The binder covers a mostly helical surface of a HAD family phosphatase from a Rhodobiaceae bacterium, where nonpolar side chains mix with charged ones and a few loops reach in. All structures and binding effects described here are inferred by computation, not observed in experiments.

Target sequence: MSAIRSIVFDVGHVLIDWQPVAFFRTLIADPERHAFFAREVVPLSWHGEQDRGRPIAQAVAERQAEYPEFAEQIAAYYDRWLETIPGAIDGMPELIQDLRASGYPIHAITNFSAELWPMTVEAYPFLGAFDTAVVSGEVGLIKPDPAIYRVLLDRTGDRPEQCVFIDDRQANIDAAAALGFDAIRFVGQPALRHELEERGLLRGSKTLDGGA

The starting binder has three helices and serves as the first working design: SDEEAEALRKELLKQLREMREEVFKAAKAAGDKEGADMAEEIEEMIQMIKQFGPEELIAFINQMLNQ

In silico complex, binder last:
């Protein structure tokens, strides 16, 4: 039986609008220094090691030693973490509510620091509604490694073909699809809603006319 | 101008996305870890470029041309 049983979301760039490089402009007014900071001092790959489990205090102290002229800005990345997130992605909190109202458990597989995850959920309470959240920094595994998807499957008891997986990164989608997930590449809420309606996973998106 | 920077951003992102797809397909077909790492670096560059303001984008491009 291959009926869908649950919906699994990525968080960054799907549910919350994470813009750390734009945030760095509030720290560094000079465009040359800003571009250098983003590219060389705190590149996304450096941040990604915290998503993999590197402690923030260690990462910050080590990078500050390498770039003492940026010490305050490096610390501000995580001291002012919530400022890297302008808000929830428009329409996604409502879409999650609609899926839950249709009876689907909602899960997450997110590349996220274990240290930053709790404050992010506090700021965005709709993220606390996941029935299961697999956080890369908590488990020491990161998308697109197949092992992190298997952690979700072990915890939920679902087979991969019973799960829709939604992510904005093609590599993460390809890894999920290779395991048998029904993977949807996220390109925006309206397109995603259409894909979910085509699968029969949303209740009554047209019931306002009262005829059907 | 801001309009010229936005046109440059669009063209740069288009070229980077095409390059990422070519590198990713080749790496996946060959099982090439070095190629997979390159595709990830391109993706990170795309994400950074999407977030630059017009002046930072130009500064970034000039920095890349000077390497």
């Amino acid at each position: 039986m291959s009926a869908i049983r649950s919906i699994v979301f990525d968080v960054g760039h799907v549910l919350i609008d994470w813009q750390p490089v734009a945030f760095f402009r509030t720290l560094i007014a000079d465009p040359e220094r800003h571009a250098f900071f983003a590219r060389e001092v705190v590149p996304l790959s450096w941040h990604g090691e915290q998503d993999r489990g590197r402690p923030i205090a260690q990462a910050v102290a080590e990078r500050q030693a390498e770039y003492p002229e940026f010490a305050e800005q490096i610390a501000a990345y995580y001291d002012r973490w919530l400022e890297t997130i302008p808000g929830a992605i428009d329409g996604m909190p409502e879409l999650i509510q609609d899926l839950r109202a249709s009876g689907y458990p909602i899960h997450a597989i997110t590349n996220f620091s274990a240290e930053l995850w709790p404050m992010t959920v506090e700021a965005y309470p709709f993220l606390g509604a996941f029935d299961t959240a697999v956080v890369s920094g908590e488990v020491g595994l990161i998308k697109p490694d197949p092992a992190i998807y298997r952690v979700l499957l072990d915890r939920t008891g679902d087979r991969p073909e019973q799960c829709v997986f939604i992510d904005d990164r093609q590599a993460n989608i390809d890894a999920a699809a290779a395991l048998g997930f029904d993977a949807i590449r996220f390109v925006g809420q309206p397109a995603l809603r259409h894909e979910l309606e085509e699968r029969g996973l949303l209740r009554g998106s047209k019931t306002l006319d009262g005829g059907a | 101008s801001d309009e010229e920077a936005e046109a440059l951003r669009k063209e740069l992102l288009k070229q980077l996305r095409e390059m990422r797809e070519e590198v990713f397909k080749a790496a996946k077909a060959a099982g090439d870890k070095e190629g997979a790492d390159m595709a990830e670096e391109i993706e990170e560059m795309i994400q950074m470029i999407k977030q630059f303001g017009p002046e930072e984008l130009i500064a970034f491009i000039n920095q890349m041309l000077n390497q």

Round 1 combines E55D and F60V in the binder's third helix, and the modelled interface deteriorates sharply. Asp55 still rests on target Pro31, but Val60 only grazes target Arg39, which the phenylalanine packed against. Binder Gln63 also loses its hydrogen bond to the target's Glu32 backbone. Losing the ring is a plausible cause, though neither mutation is tested alone.

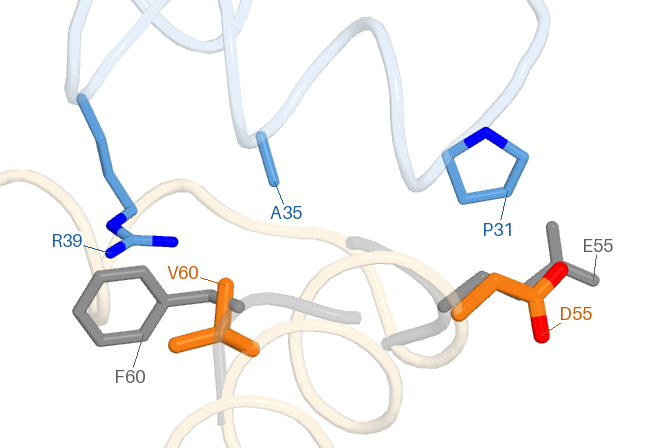
F60V and E55D near target Pro31, Ala35 and Arg39, with old side chains gray, new ones orange and target residues blue. In every panel, a dashed line is a polar contact in that particular model; some don't hold up in repeat predictions, and the text doesn't count them.

With E43Y and Q67N in round 2, the modelled interface deteriorates. In the second helix, binder Glu43 forms a salt bridge with target Arg169; tyrosine trades it for hydrogen bonds to target Asp168 and Arg169. At the binder's tip, Asn67 loses a faint touch on target Arg39. Either mutation could be responsible.

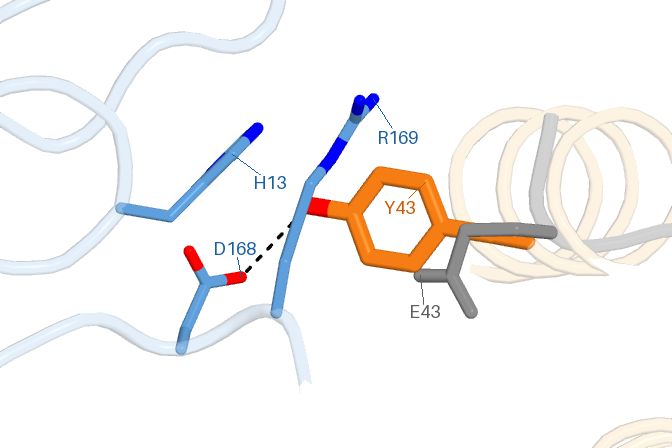
E43Y beside target His13, Asp168 and Arg169.

Round 3 tries F52H, and the deterioration in the modelled interface is large. From the loop between the second and third helices, binder Phe52 lies against target Val21, His34, Ala35 and Ala38. With histidine, no reliable binding position emerges, suggesting that a smaller, more polar ring suits this largely nonpolar patch poorly.

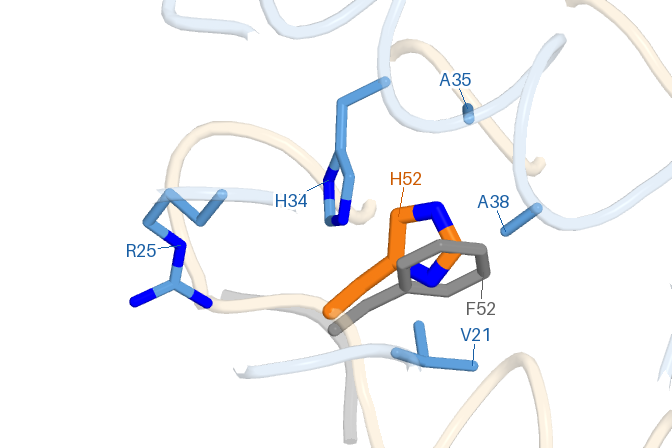
F52H, overlaid on the earlier design's pose, with target Val21, Arg25, His34, Ala35 and Ala38.

Q51F and F52L come together in round 4, where the modelled interface deteriorates severely. Binder Gln51, at the end of the second helix, hydrogen bonds to the backbone of target Val21 and Ala22, which a phenylalanine side chain cannot do. The ring at 52 goes too, and the binder can no longer be placed with confidence.

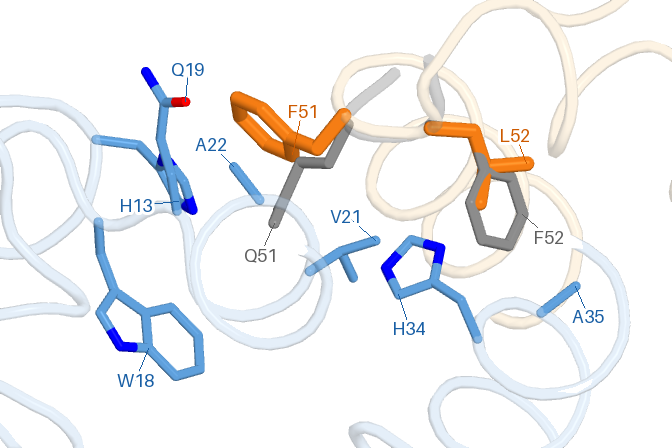
Q51F and F52L among target Gln19, Val21, Ala22, His34 and Ala35.

In round 5, E43G makes the modelled interface deteriorate. Glycine gives up both the salt bridge and the packing against target Arg169, leaving no stable contact. Its flexibility may also unsettle the binder's helix.

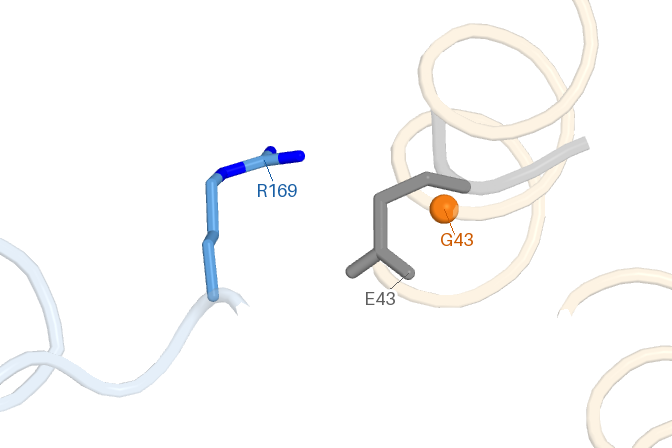
E43G opposite target Arg169.

Round 6 brings Q47F, and the modelled interface improves. Binder Gln47, in the second helix, only brushes the target, whereas phenylalanine settles against target His13, Trp18, Pro20, Val21 and Leu44. Covering this mostly hydrophobic patch apparently outweighs the contacts lost between binder Glu44 and target Ser45, and between binder Met48 and target Val21. Q47F joins the working design.

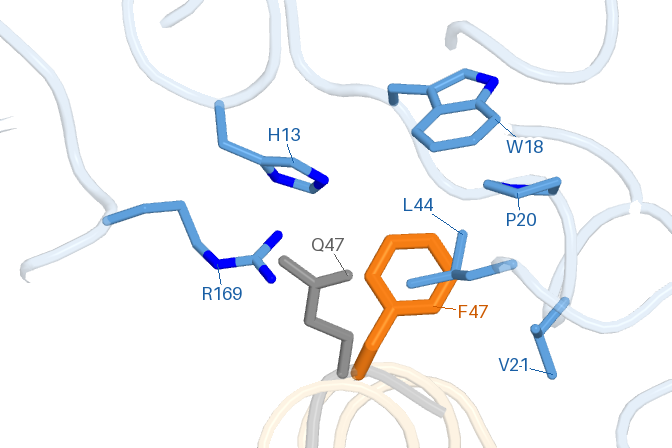
Q47F with target His13, Trp18, Pro20, Val21, Leu44 and Arg169.

A steep deterioration of the modelled interface follows E44I in round 7. Glutamate and isoleucine at this second-helix position both lean on target Leu44, so the contacts do not explain the result.

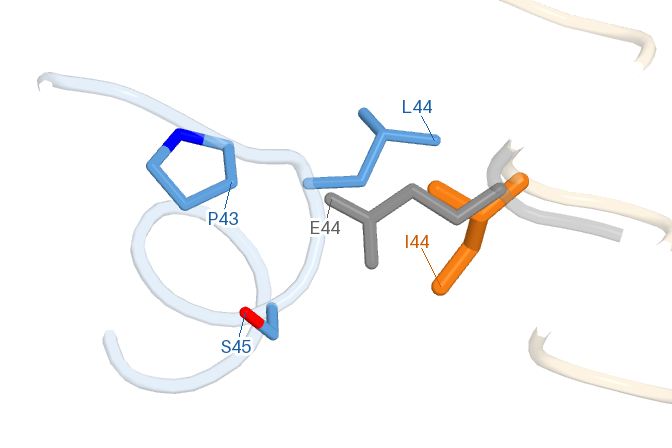
E44I next to target Pro43, Leu44 and Ser45.

Round 8 tests A59H, and the modelled interface deteriorates. Binder Ala59, in the third helix, fits against target Pro31 and Glu32, but histidine keeps only Glu32. Although binder Glu56 gains a hydrogen bond to target His34, binder Gln63 loses its bonds to target Glu32 and Arg39, and binder Phe52 leaves target Ala38. The bulkier residue probably shifts the helix.

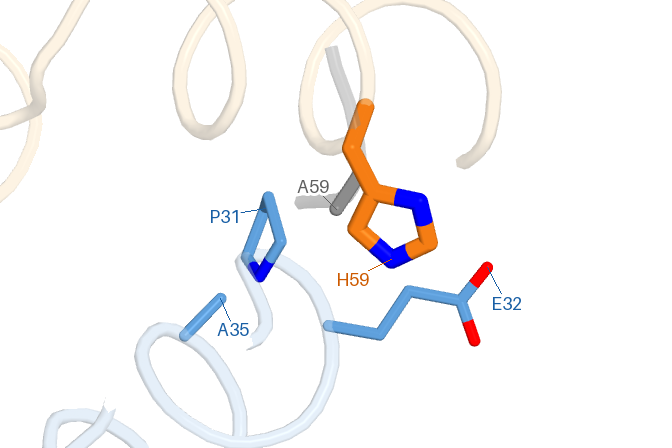
A59H facing target Pro31, Glu32 and Ala35.

The modelled interface deteriorates with E43W and A59S in round 9. Trp43 lies against target Leu44 and Arg169 without the salt bridge, while Ser59 hardly reaches target Glu32. As in round 8, binder Phe52 loses target Ala38 and binder Gln63 its backbone hydrogen bond, hinting that position 59 contributes.

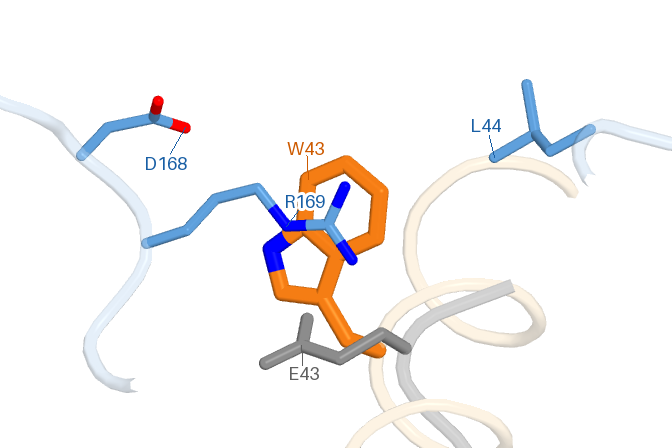
E43W near target Leu44, Asp168 and Arg169.

Round 10 pairs E44M with Q51Y, and the modelled interface deteriorates markedly. No dependable arrangement of the complex is found. Tyrosine probably cannot reproduce the hydrogen bonds from binder Gln51 to the target backbone, but replacing binder Glu44 is costly by itself in round 7, so the blame cannot be assigned.

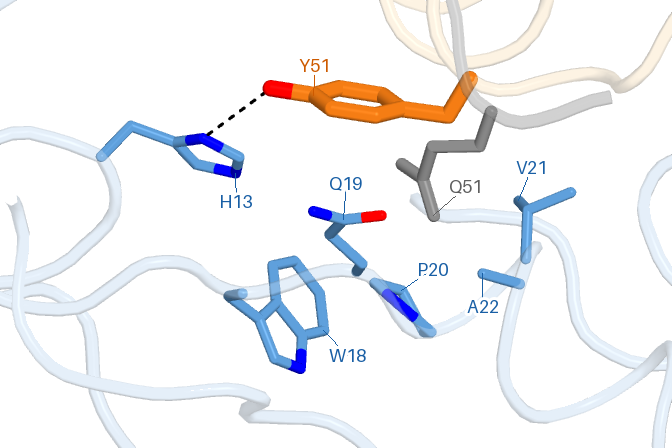
Q51Y alongside target Trp18, Gln19, Pro20, Val21 and Ala22.

F24Y and F60Y make up round 11, and the modelled interface improves. On the binder's first helix, Tyr24 keeps the ring's contacts with target Gln170, Ala171 and Asp174 and adds a hydrogen bond to Asp174. Tyr60 rests on target Arg39 as phenylalanine did. The new bond is the likelier explanation, though it is not isolated, and both mutations are kept.

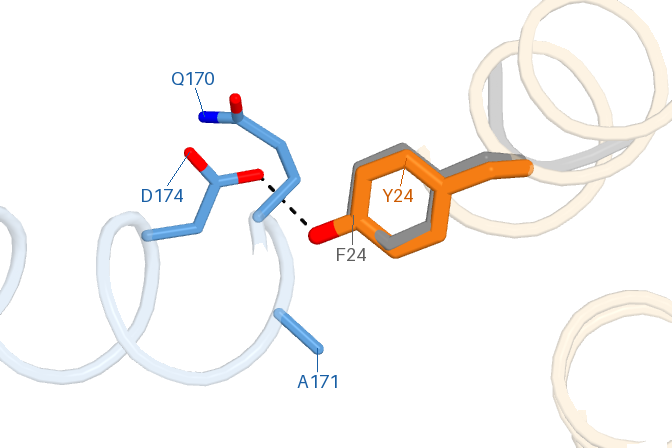
F24Y with target Gln170, Ala171 and Asp174.

In round 12, F47L and F52E cause the modelled interface to deteriorate heavily. The binder loses the rings on both sides of target Val21, and its placement becomes uncertain. Leucine offers less surface, and glutamate would bring a charge onto a largely nonpolar patch; both may hurt.

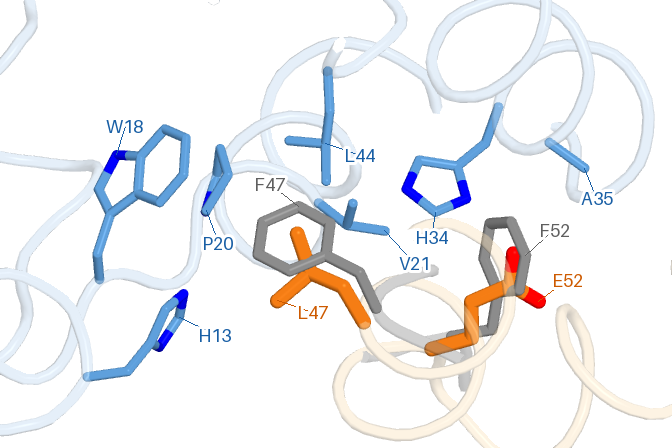
F47L and F52E amid target Trp18, Pro20, Val21, His34, Ala35 and Leu44.

Round 13 introduces F47W and Q63M, with a large deterioration of the modelled interface. Trp47 keeps the phenylalanine's partners and adds a hydrogen bond to target His13, though binder Gln51 stops packing against target Ala22. In the third helix, Met63 lies on target Ala35 and Phe36 but forfeits glutamine's hydrogen bonds to target Glu32 and Arg39. Crowding at 47 or the missing bonds at 63 could account for the result.

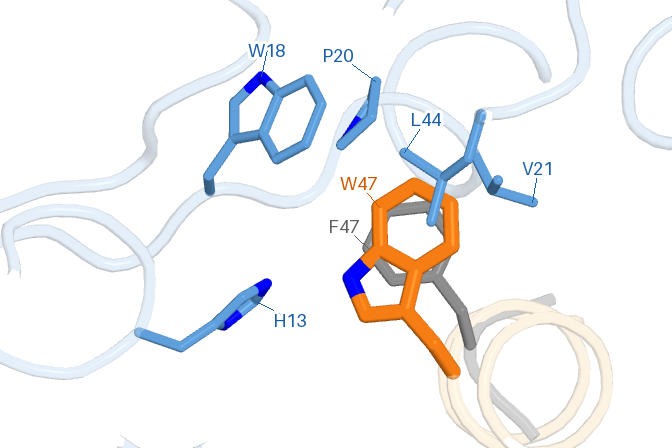
F47W against target His13, Trp18, Pro20, Val21 and Leu44.

With F47V and A59G in round 14, the modelled interface deteriorates greatly. Of the ring's partners, Val47 reaches only target Leu44, and Gly59 makes no lasting contact. Binder Phe52, Tyr60 and Gln63 each lose a contact too, suggesting that the smaller residues loosen the wider fit.

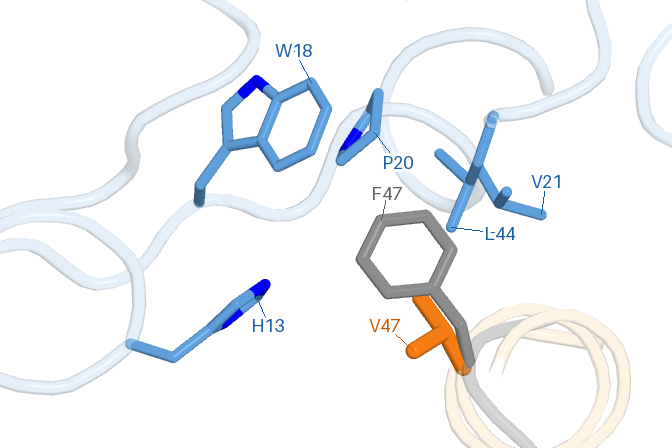
F47V with target His13, Trp18, Pro20, Val21 and Leu44.

Round 15 tries F52L with L65A, and the modelled interface deteriorates. Leu52 holds target Val21 but lets go of His34, Ala35 and Ala38, while binder Met48 regains target Val21. Binder position 65, in the third helix, has no steady target contact either way. The lost ring is the natural suspect, though an effect of L65A on the fold remains possible.

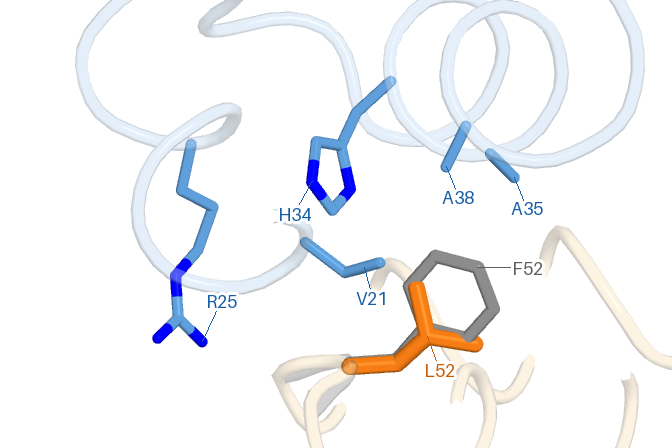
F52L near target Val21, Arg25, His34, Ala35 and Ala38.

E43Y and G53A are combined in round 16, and the modelled interface improves. Tyr43 gives up the salt bridge and lies against target Leu44 and Arg169. Binder Ala53 skims target Arg25 just as glycine did, but might stiffen its loop. Both mutations are kept. E43Y fared differently in round 2, with another partner mutation and before Phe47, Tyr24 and Tyr60 arrived, so tyrosine alone cannot be credited.

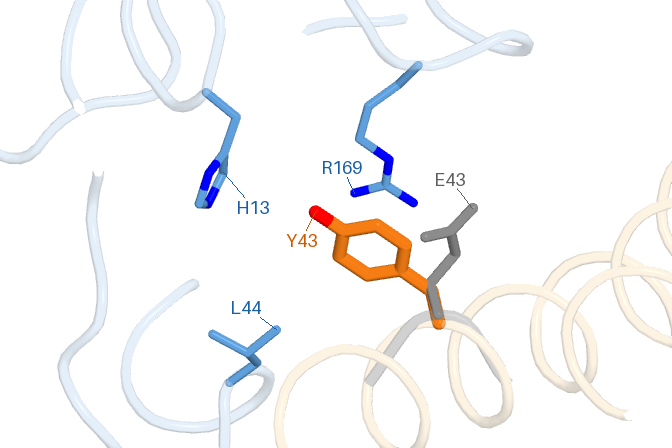
E43Y beside target His13, Leu44 and Arg169.

The best design overall carries F24Y, E43Y, Q47F, G53A and F60Y, and its confidently modelled interface is greatly improved over the start: SDEEAEALRKELLKQLREMREEVYKAAKAAGDKEGADMAEEIYEMIFMIKQFAPEELIAYINQMLNQ

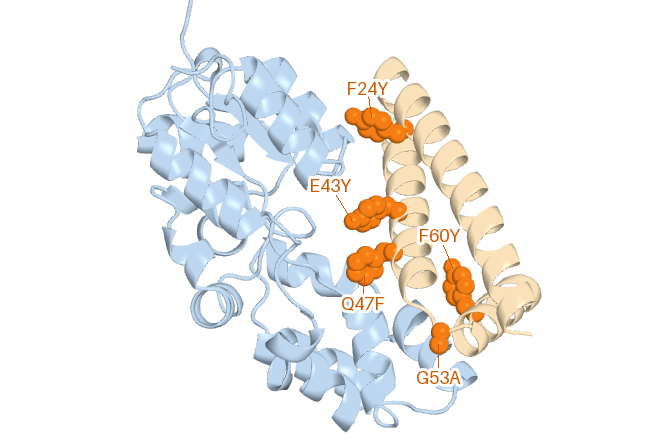
The whole final complex, with the target pale blue, the binder pale orange and side chains that differ from the start as orange spheres.

For this target, the predictions favor phenylalanine at binder positions 47 and 52, covering the nonpolar patches on either side of target Val21. Those two positions also have single-mutation evidence behind them. Around them, the models favor glutamine at 51 and 63 for hydrogen bonds to the target backbone, alanine at 59 for the close fit against target Pro31 and Glu32, and glutamate at 44, which hydrogen bonds to the target's Ser45 backbone in the final design.

With less certainty, because they arrive in pairs of mutations, the predictions favor tyrosine at binder position 24 against target Asp174, at 60 against target Arg39, and at 43 against target Leu44 and Arg169, along with alanine at 53. They argue against shrinking the rings at 47 and 52, placing a polar residue at 52, stripping position 43 to glycine, adding bulk at 59, or replacing the polar residues at 44, 51 and 63 with hydrophobic ones.